# Minibinder substitutions against catabolic threonine dehydratase

The target is catabolic threonine dehydratase from Gammaproteobacteria.

Target sequence: MHITYDLPVAIEDILDAKKRLAGKIYKTGMPRSNYFSERCKGEIFLKFENMQRTGSFKIRGAFNKLSSLTEAEKRKGVVACSAGNHAQGVSLSCAMLGIDGKVVMPKGAPKSKVAATCDYSAEVVLHGDNFNDTIAKVSEIVETEGRIFIPPYDDPKVIAGQGTIGLEIMEDLYDVDNVIVACWRRWFNCRYCHCD

Starting binder: MTDEEREARRNRKLAIVLINDDNFEPPWRLKPREHKYSFSDKELRRISKLTARELAEPDEIATFTIVRINGSTMHVTLTPEEVASDAD

Co-folded model of the target and the binder:
Amino acid sequence: MHITYDLPVAIEDILDAKKRLAGKIYKTGMPRSNYFSERCKGEIFLKFENMQRTGSFKIRGAFNKLSSLTEAEKRKGVVACSAGNHAQGVSLSCAMLGIDGKVVMPKGAPKSKVAATCDYSAEVVLHGDNFNDTIAKVSEIVETEGRIFIPPYDDPKVIAGQGTIGLEIMEDLYDVDNVIVACWRRWFNCRYCHCD
Amino acid sequence: MTDEEREARRNRKLAIVLINDDNFEPPWRLKPREHKYSFSDKELRRISKLTARELAEPDEIATFTIVRINGSTMHVTLTPEEVASDAD
């Protein structure tokens, strides 16, 4: 089979991310499930990334990106646009690295998401009724405060950080045949996460 | 490798279910393994249904992105009604 891909990330980038993440996040468990294996008549392993710090894999990308910033960049502080997992990942990473963080959310963001993000360390700025207004506010903050924007996806460091899940899988189960990625779409979170 | 070990390897069906609410795209694609027996599409849908039944909230739509042994992807979307169904 011919293999083609456009990703800007090499194995070396993922290995560097593993080094940056070492001792900072959980290596989440991947036990064999007797219950699933019996019912599905095969060997089923569950990778519990929902048990990761902040409850999602997003801290892997956020921390890898933030820890890769130069000292000059870290002193400028960072800004992100997210009401979900990326916001919490950035906020906790900022606390861990001593970086001043801001997260911009739409005005309608759930109070629980705002609180969780604040509890990790970042200042939350509520602005805009939609993604365009919210991203325009981020652009203003970058311009006026000089903060570094932390993207939720497409950034090579973010991608490499997320890719460390794959290293953990291969370390524990080299001969895996299928990877099933579960996504539970709650109405509210999916609506805001689709703005790109 | 003995013939018995080779046969046992071919007959193992191994899957990982990544428990998370966001897309995960591996930065790499695995080369297809010829002559390897694995879960069928019907079996992969059944694993997805069982996962949603055990882990999704009753009012959630569950979606799955499945990387097959041949490197291709498959998408499954299950409504709460479909998850609750006793149909195989």

All structures, and all judgments of whether binding rises, falls or holds, are computed rather than measured.

## Arg29→Lys

Under Arg29→Lys, the predicted interface becomes neither stronger nor weaker. On the binder's second strand, arginine only grazes target Ile3 and Thr4. Lysine pairs its backbone with target Thr4 and forms a salt bridge with Asp6, yet the starting design remains the incumbent.

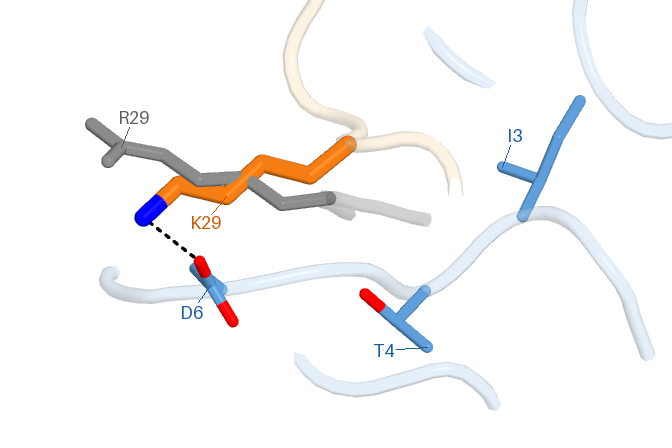
Arg29→Lys beside target Ile3, Thr4 and Asp6, with the old side chain gray, the new one orange and target residues blue. In every panel, a dashed line is a polar contact in that particular model; only those that persist from model to model count as bonds in the text.

## Ile19→Val/Glu57→Gly/Glu60→Gln

The Ile19→Val/Glu57→Gly/Glu60→Gln design is predicted to bind about as strongly as the incumbent and is set aside. On the first strand, the smaller valine keeps isoleucine's backbone bonds but loses its packing against target Lys47. Loop position 57 has no lasting contact either way, while Gln60 touches target Arg185 as well as Trp184.

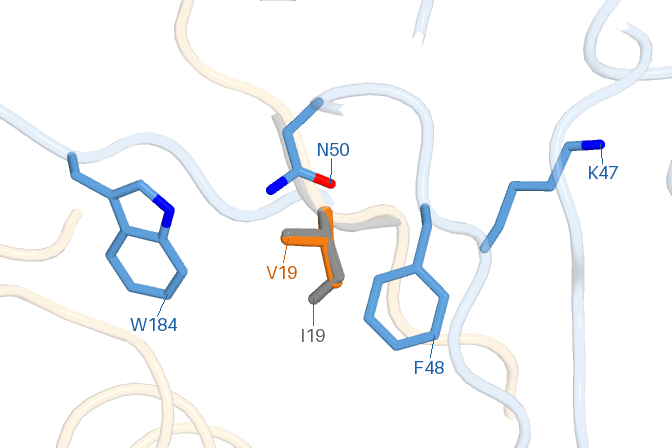
Ile19→Val with target Lys47, Phe48, Asn50 and Trp184.

## Arg29→Lys/Leu55→Phe/Val67→Leu

Computed affinity following Arg29→Lys/Leu55→Phe/Val67→Leu turns out higher, and this design becomes the incumbent. In the second helix, Leu55 reaches only target Trp184, whereas phenylalanine also meets Phe36, Leu46 and Phe48, a largely aromatic patch suited to a ring. On the third strand, Leu67 adds packing against target Val179 and a hydrogen bond to Asn178.

Lys29 again pairs with target Thr4. Since it is neutral alone, the larger hydrophobic residues are the likelier contributors, though neither is isolated.

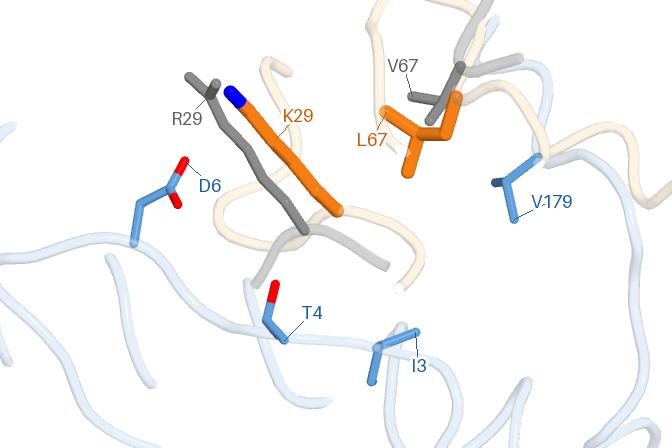
Arg29→Lys and Val67→Leu with target Ile3, Thr4, Asp6 and Val179.

## His35→Tyr

For predicted binding, His35→Tyr is inconsequential, so histidine stays. This loop residue hydrogen-bonds to target Asp177 and rests against it, while tyrosine hardly makes contact. The histidine's bond therefore seems to contribute little.

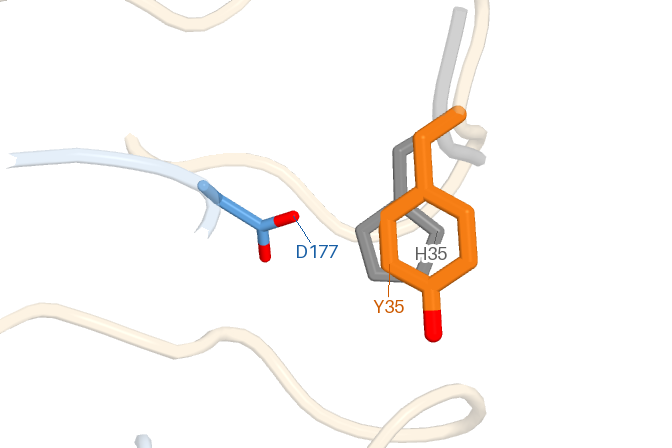
His35→Tyr beside target Asp177.

## Asp22→Ser

With Asp22→Ser, the binder is expected to hold the target much as before, and the incumbent stands. Both loop residues lie against target Phe57 and hydrogen-bond to Asn85, suggesting that a small polar group suffices without the charge.

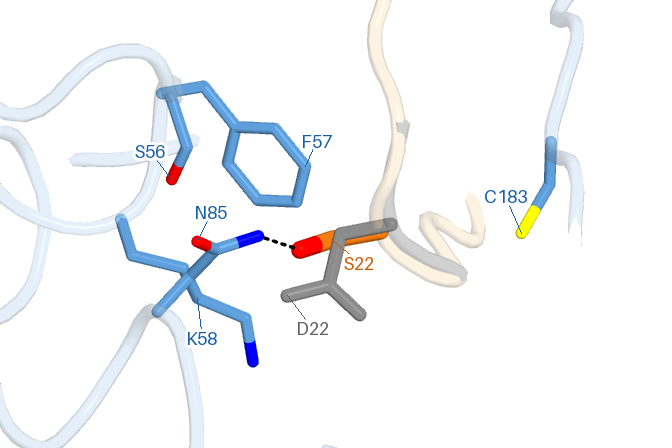
Asp22→Ser with target Phe57, Lys58 and Asn85.

## Arg33→Met/Glu54→Trp/Ile66→Asp

In modelled binding, Arg33→Met/Glu54→Trp/Ile66→Asp makes the design inferior to the incumbent, and it is dropped. Met33 loses the loop's salt bridge to target Asp177, and Trp54 loses the helix's hydrogen bond to target Tyr35. On the third strand, Asp66 gives up isoleucine's contact with target Ile180, a poor neighbor for a charge. The binder also shifts position, and the blame cannot be apportioned.

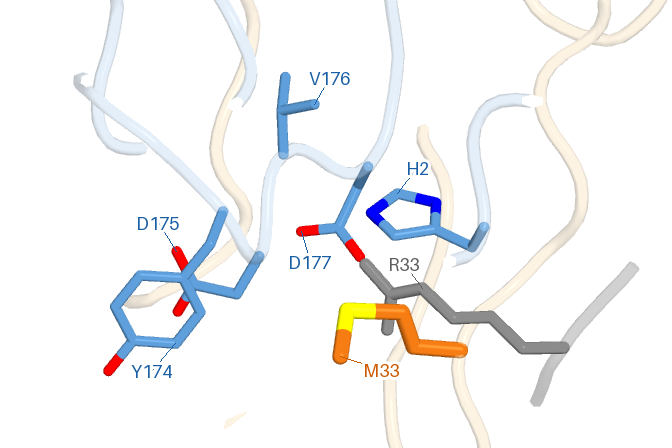
Arg33→Met with target His2, Asp175, Val176 and Asp177.

## Met1→Tyr

Under Met1→Tyr, the computed interface keeps its strength, and the incumbent is retained. Neither residue at the binder's amino terminus engages the target steadily. Elsewhere, binder Asp59 loses its salt bridge to target Arg186 at no evident cost.

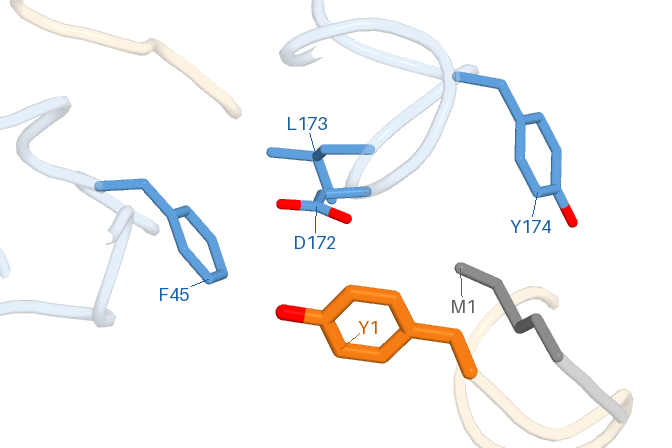
Met1→Tyr with target Phe45, Asp172, Leu173 and Tyr174.

## Asp59→Glu

The Asp59→Glu design is predicted to bind as strongly as the incumbent, so aspartate stays. Either acid bridges from this loop to target Arg186, which apparently accommodates the extra length.

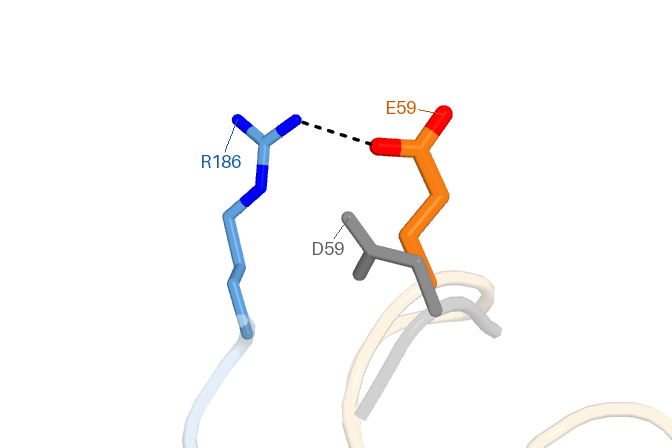
Asp59→Glu beside target Arg186.

## Met1→Phe/Leu14→Arg/Asp22→Glu

Predicted affinity following Met1→Phe/Leu14→Arg/Asp22→Glu is essentially unchanged, and none is kept. Position 1 remains disengaged. Arg14 preserves the first strand's backbone bonds and adds a salt bridge to target Glu43, while Glu22 trades packing against target Phe57 for a bridge to Lys58. Lost contacts and the cost of shedding water may offset the new charge pairs.

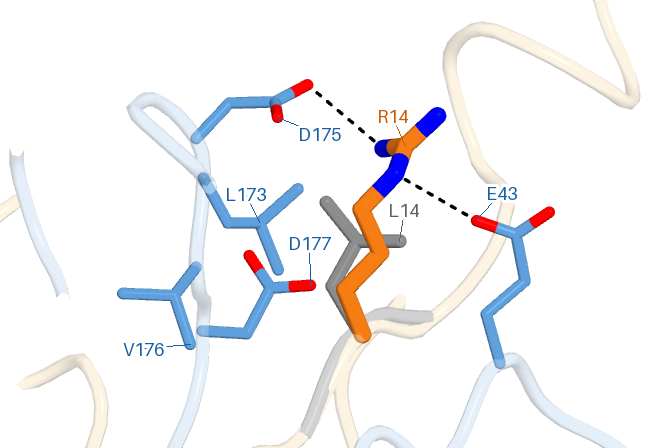
Leu14→Arg with target Glu43, Leu173, Asp175 and Asp177.

## Glu60→Gln

For computed binding, Glu60→Gln makes little difference and is not adopted. On the third strand, glutamate lies against target Trp184, Arg185 and Arg186. The similarly shaped glutamine retains Trp184 and Arg185, so the charge appears dispensable.

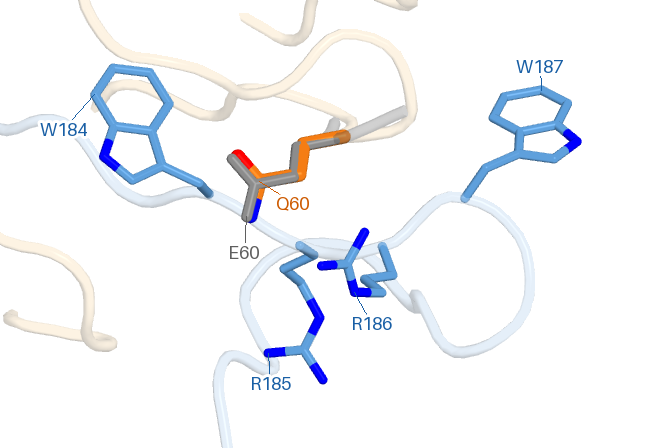
Glu60→Gln with target Trp184, Arg185, Arg186 and Trp187.

## His35→Lys

With His35→Lys, the binder is expected to grip the target more avidly, and this design becomes the incumbent. Histidine's hydrogen bond to target Asp177 gives way to a salt bridge. Since uncharged tyrosine does no better than histidine, a full positive charge on a flexible side chain plausibly explains the gain.

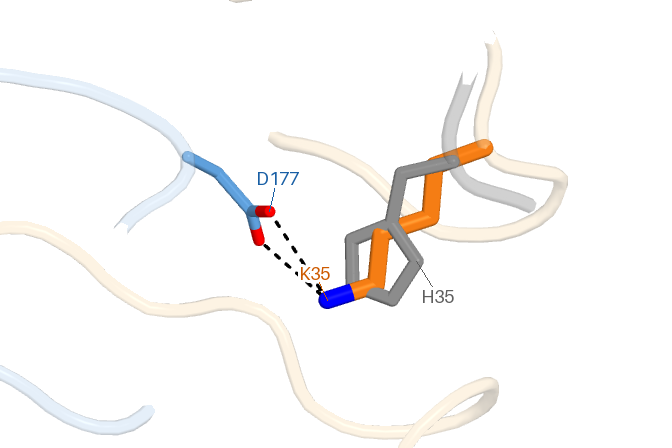
His35→Lys beside target Asp177.

## Ile16→Glu/Asn23→Asp/Arg68→Ala

In predicted binding, Ile16→Glu/Asn23→Asp/Arg68→Ala leaves the design far inferior to the incumbent, and it is discarded. On the first strand, Ile16 nestles among target Met30, Ile169, Leu173 and Val176, whereas glutamate finds no stable partner. The binder moves, loop residue 23 leaves target Cys183 for Asn34, and position 68 stays marginal. Placing a charge in a hydrophobic pocket is the likeliest cause, although it is not tested alone.

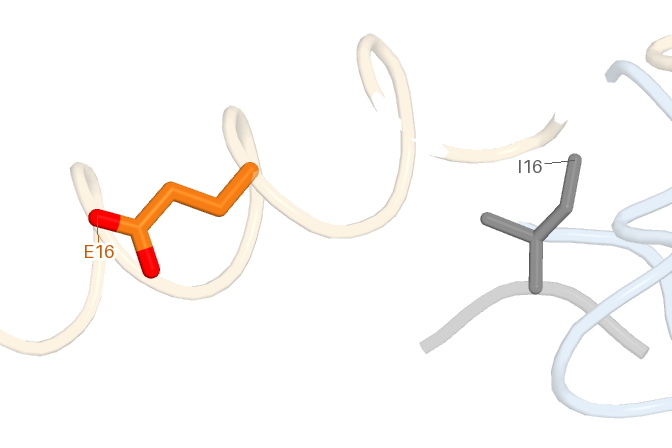
Ile16→Glu, with the old binder laid onto the new pose and no target residue near enough to draw.

## Leu50→Lys

Under Leu50→Lys, the modelled interface is no stronger or weaker, and leucine stays. From the second helix, leucine touches target Tyr35, Phe36 and Arg39, while lysine keeps only Arg39. Packing against those rings seems optional at this position.

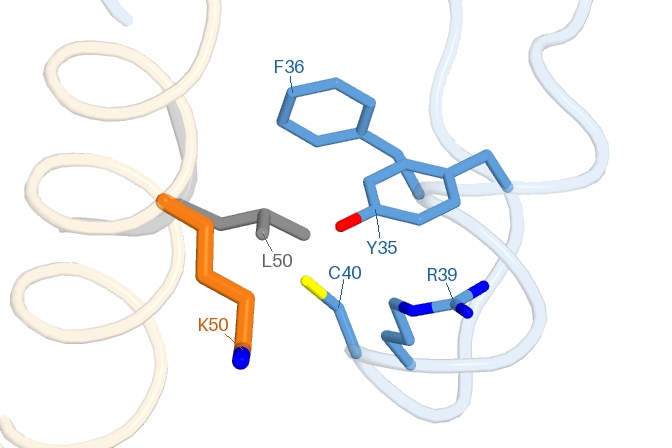
Leu50→Lys with target Tyr35, Phe36, Arg39 and Cys40.

## Thr51→Val

The Thr51→Val design is computed to bind about as well as the incumbent, which stands. Both similarly sized helix residues contact target Phe36 and Trp184, suggesting that shape matters more here than the hydroxyl.

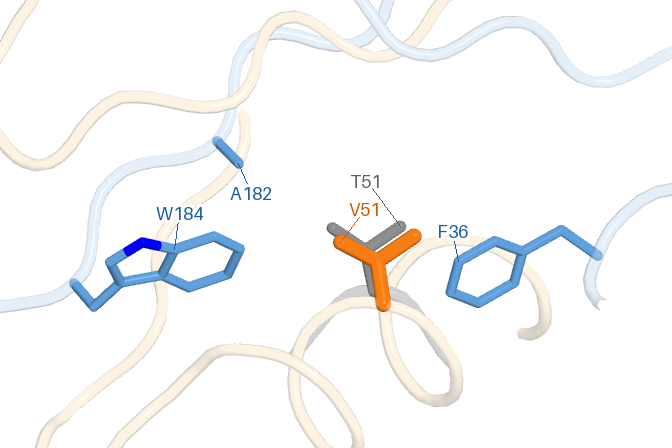
Thr51→Val with target Phe36, Ala182 and Trp184.

## Leu14→Tyr/Ala15→Leu/Lys35→Glu

Predicted affinity following Leu14→Tyr/Ala15→Leu/Lys35→Glu turns out lower, and the set is rejected. Both strand residues keep their backbone bonds, with Tyr14 adding target Leu173 and Leu15 adding target Ile44, Asn178 and Ile180. Glu35, however, loses the salt bridge to target Asp177. Charge reversal near that acid is a plausible cause, consistent with the other designs at 35, but the bulkier strand residues may contribute.

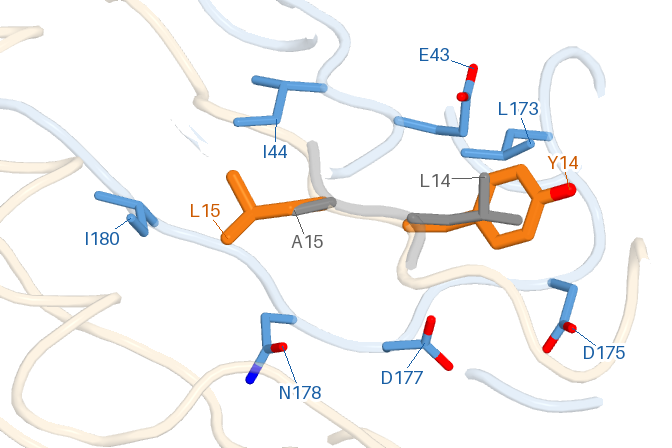
Leu14→Tyr and Ala15→Leu with target Glu43, Ile44, Leu173, Asn178 and Ile180.

## Lys29→Arg/Glu54→Arg/Glu60→Gln

For modelled binding, Lys29→Arg/Glu54→Arg/Glu60→Gln is inconsequential, leaving the incumbent in place. Arg29 keeps the backbone pairing with target Thr4 but loses the bridge to Asp6. Arg54 leaves target Tyr35 while still touching Phe36, and Gln60 releases target Arg186. None of the lost contacts appears essential.

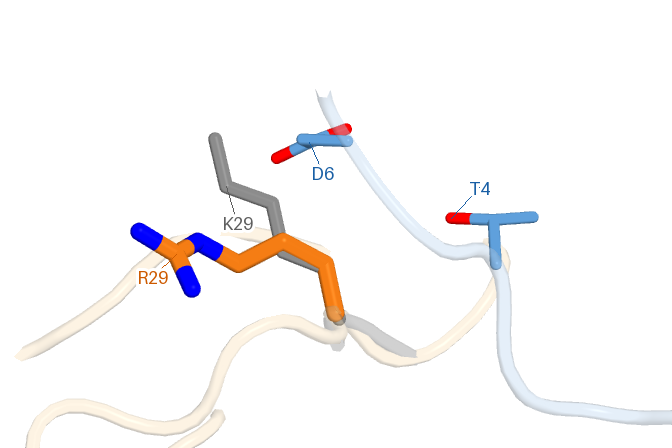
Lys29→Arg with target Thr4 and Asp6.

## Asn20→Asp

With Asn20→Asp, the design is predicted to bind more avidly and becomes the incumbent. In the loop after the first strand, asparagine touches target Phe57 and hydrogen-bonds with Ala182 and Trp184. Aspartate instead bonds through its backbone to target Asn85.

The modelled strand also slips by one residue. Binder Arg12 replaces Lys13 opposite target Glu43, Leu14 takes over Ala15's pairing, and Ile16 now faces target Phe36, Ile44 and Leu46. The gain may come from this new register, as aspartate's own contact does not explain it.

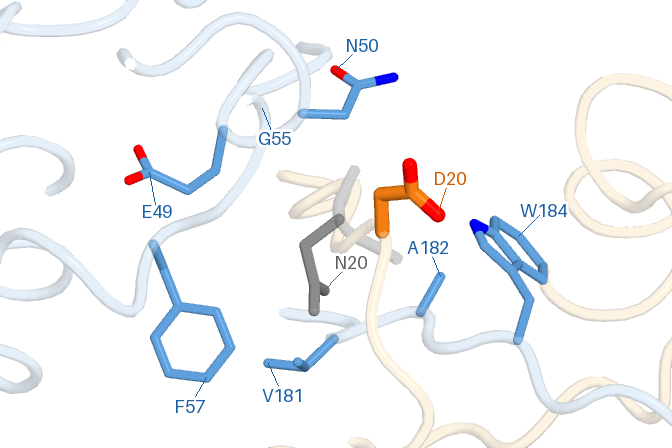
Asn20→Asp with target Asn50, Phe57, Ala182 and Trp184.

## Leu14→Val/Thr63→Ile/Thr79→Phe

In computed binding, Leu14→Val/Thr63→Ile/Thr79→Phe puts the design on par with the incumbent, and none is carried forward. Val14 matches leucine's packing against target Ile44, Asn178 and Ile180. On the third strand, either residue 63 meets target Cys183 through backbone alone, and loop position 79 has no persistent contact before or after.

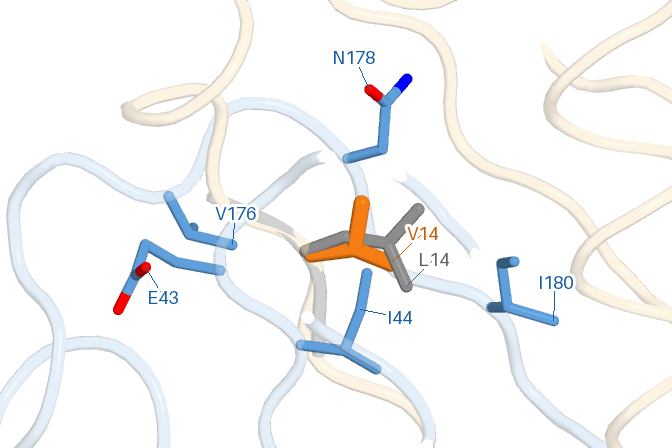
Leu14→Val with target Glu43, Ile44, Asn178 and Ile180.

## Asn20→Asp/Arg29→Lys/His35→Lys/Leu55→Phe/Val67→Leu

The best design overall carries these five substitutions. It is predicted to bind far better than the start, and its interface is modelled with confidence.

Final sequence: MTDEEREARRNRKLAIVLIDDDNFEPPWKLKPREKKYSFSDKELRRISKLTAREFAEPDEIATFTILRINGSTMHVTLTPEEVASDAD

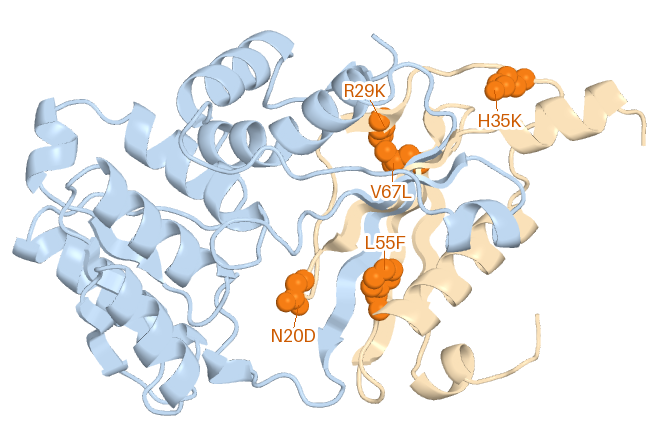
The whole final complex, with the target pale blue, the binder pale orange and side chains that differ from the start as orange spheres.

## What the predictions favor

The predictions favor a binder that pairs backbone to backbone with the target's strands. Binder residues 12–19 run between target segments 43–50 and 177–184, residues 61–67 pair with target 179–185, and residue 29 pairs with target Thr4.

Hydrophobic side chains reinforce this framework. Binder Ile16 meets nonpolar surface in either register, Phe64 and Ile66 cover target Ile180, and Phe24 and Trp28 lie against the target helix around Ile165. The favored combination has an aromatic ring at binder 55, against target Phe36 and Trp184, and leucine at 67, against target Val179.

The clearest polar preferences are lysine at binder 35, which joins Arg33 at target Asp177, and aspartate at binder 20. Extra salt bridges from binder 14, 22 or 29 bring no evident predicted benefit, and positions 1, 50, 51, 59 and 60 tolerate the substitutions tried.

The predictions argue against acids at the binder's hydrophobic positions 16 and 66, and against removing positive charges near target Asp177, although each warning rests on designs with several substitutions.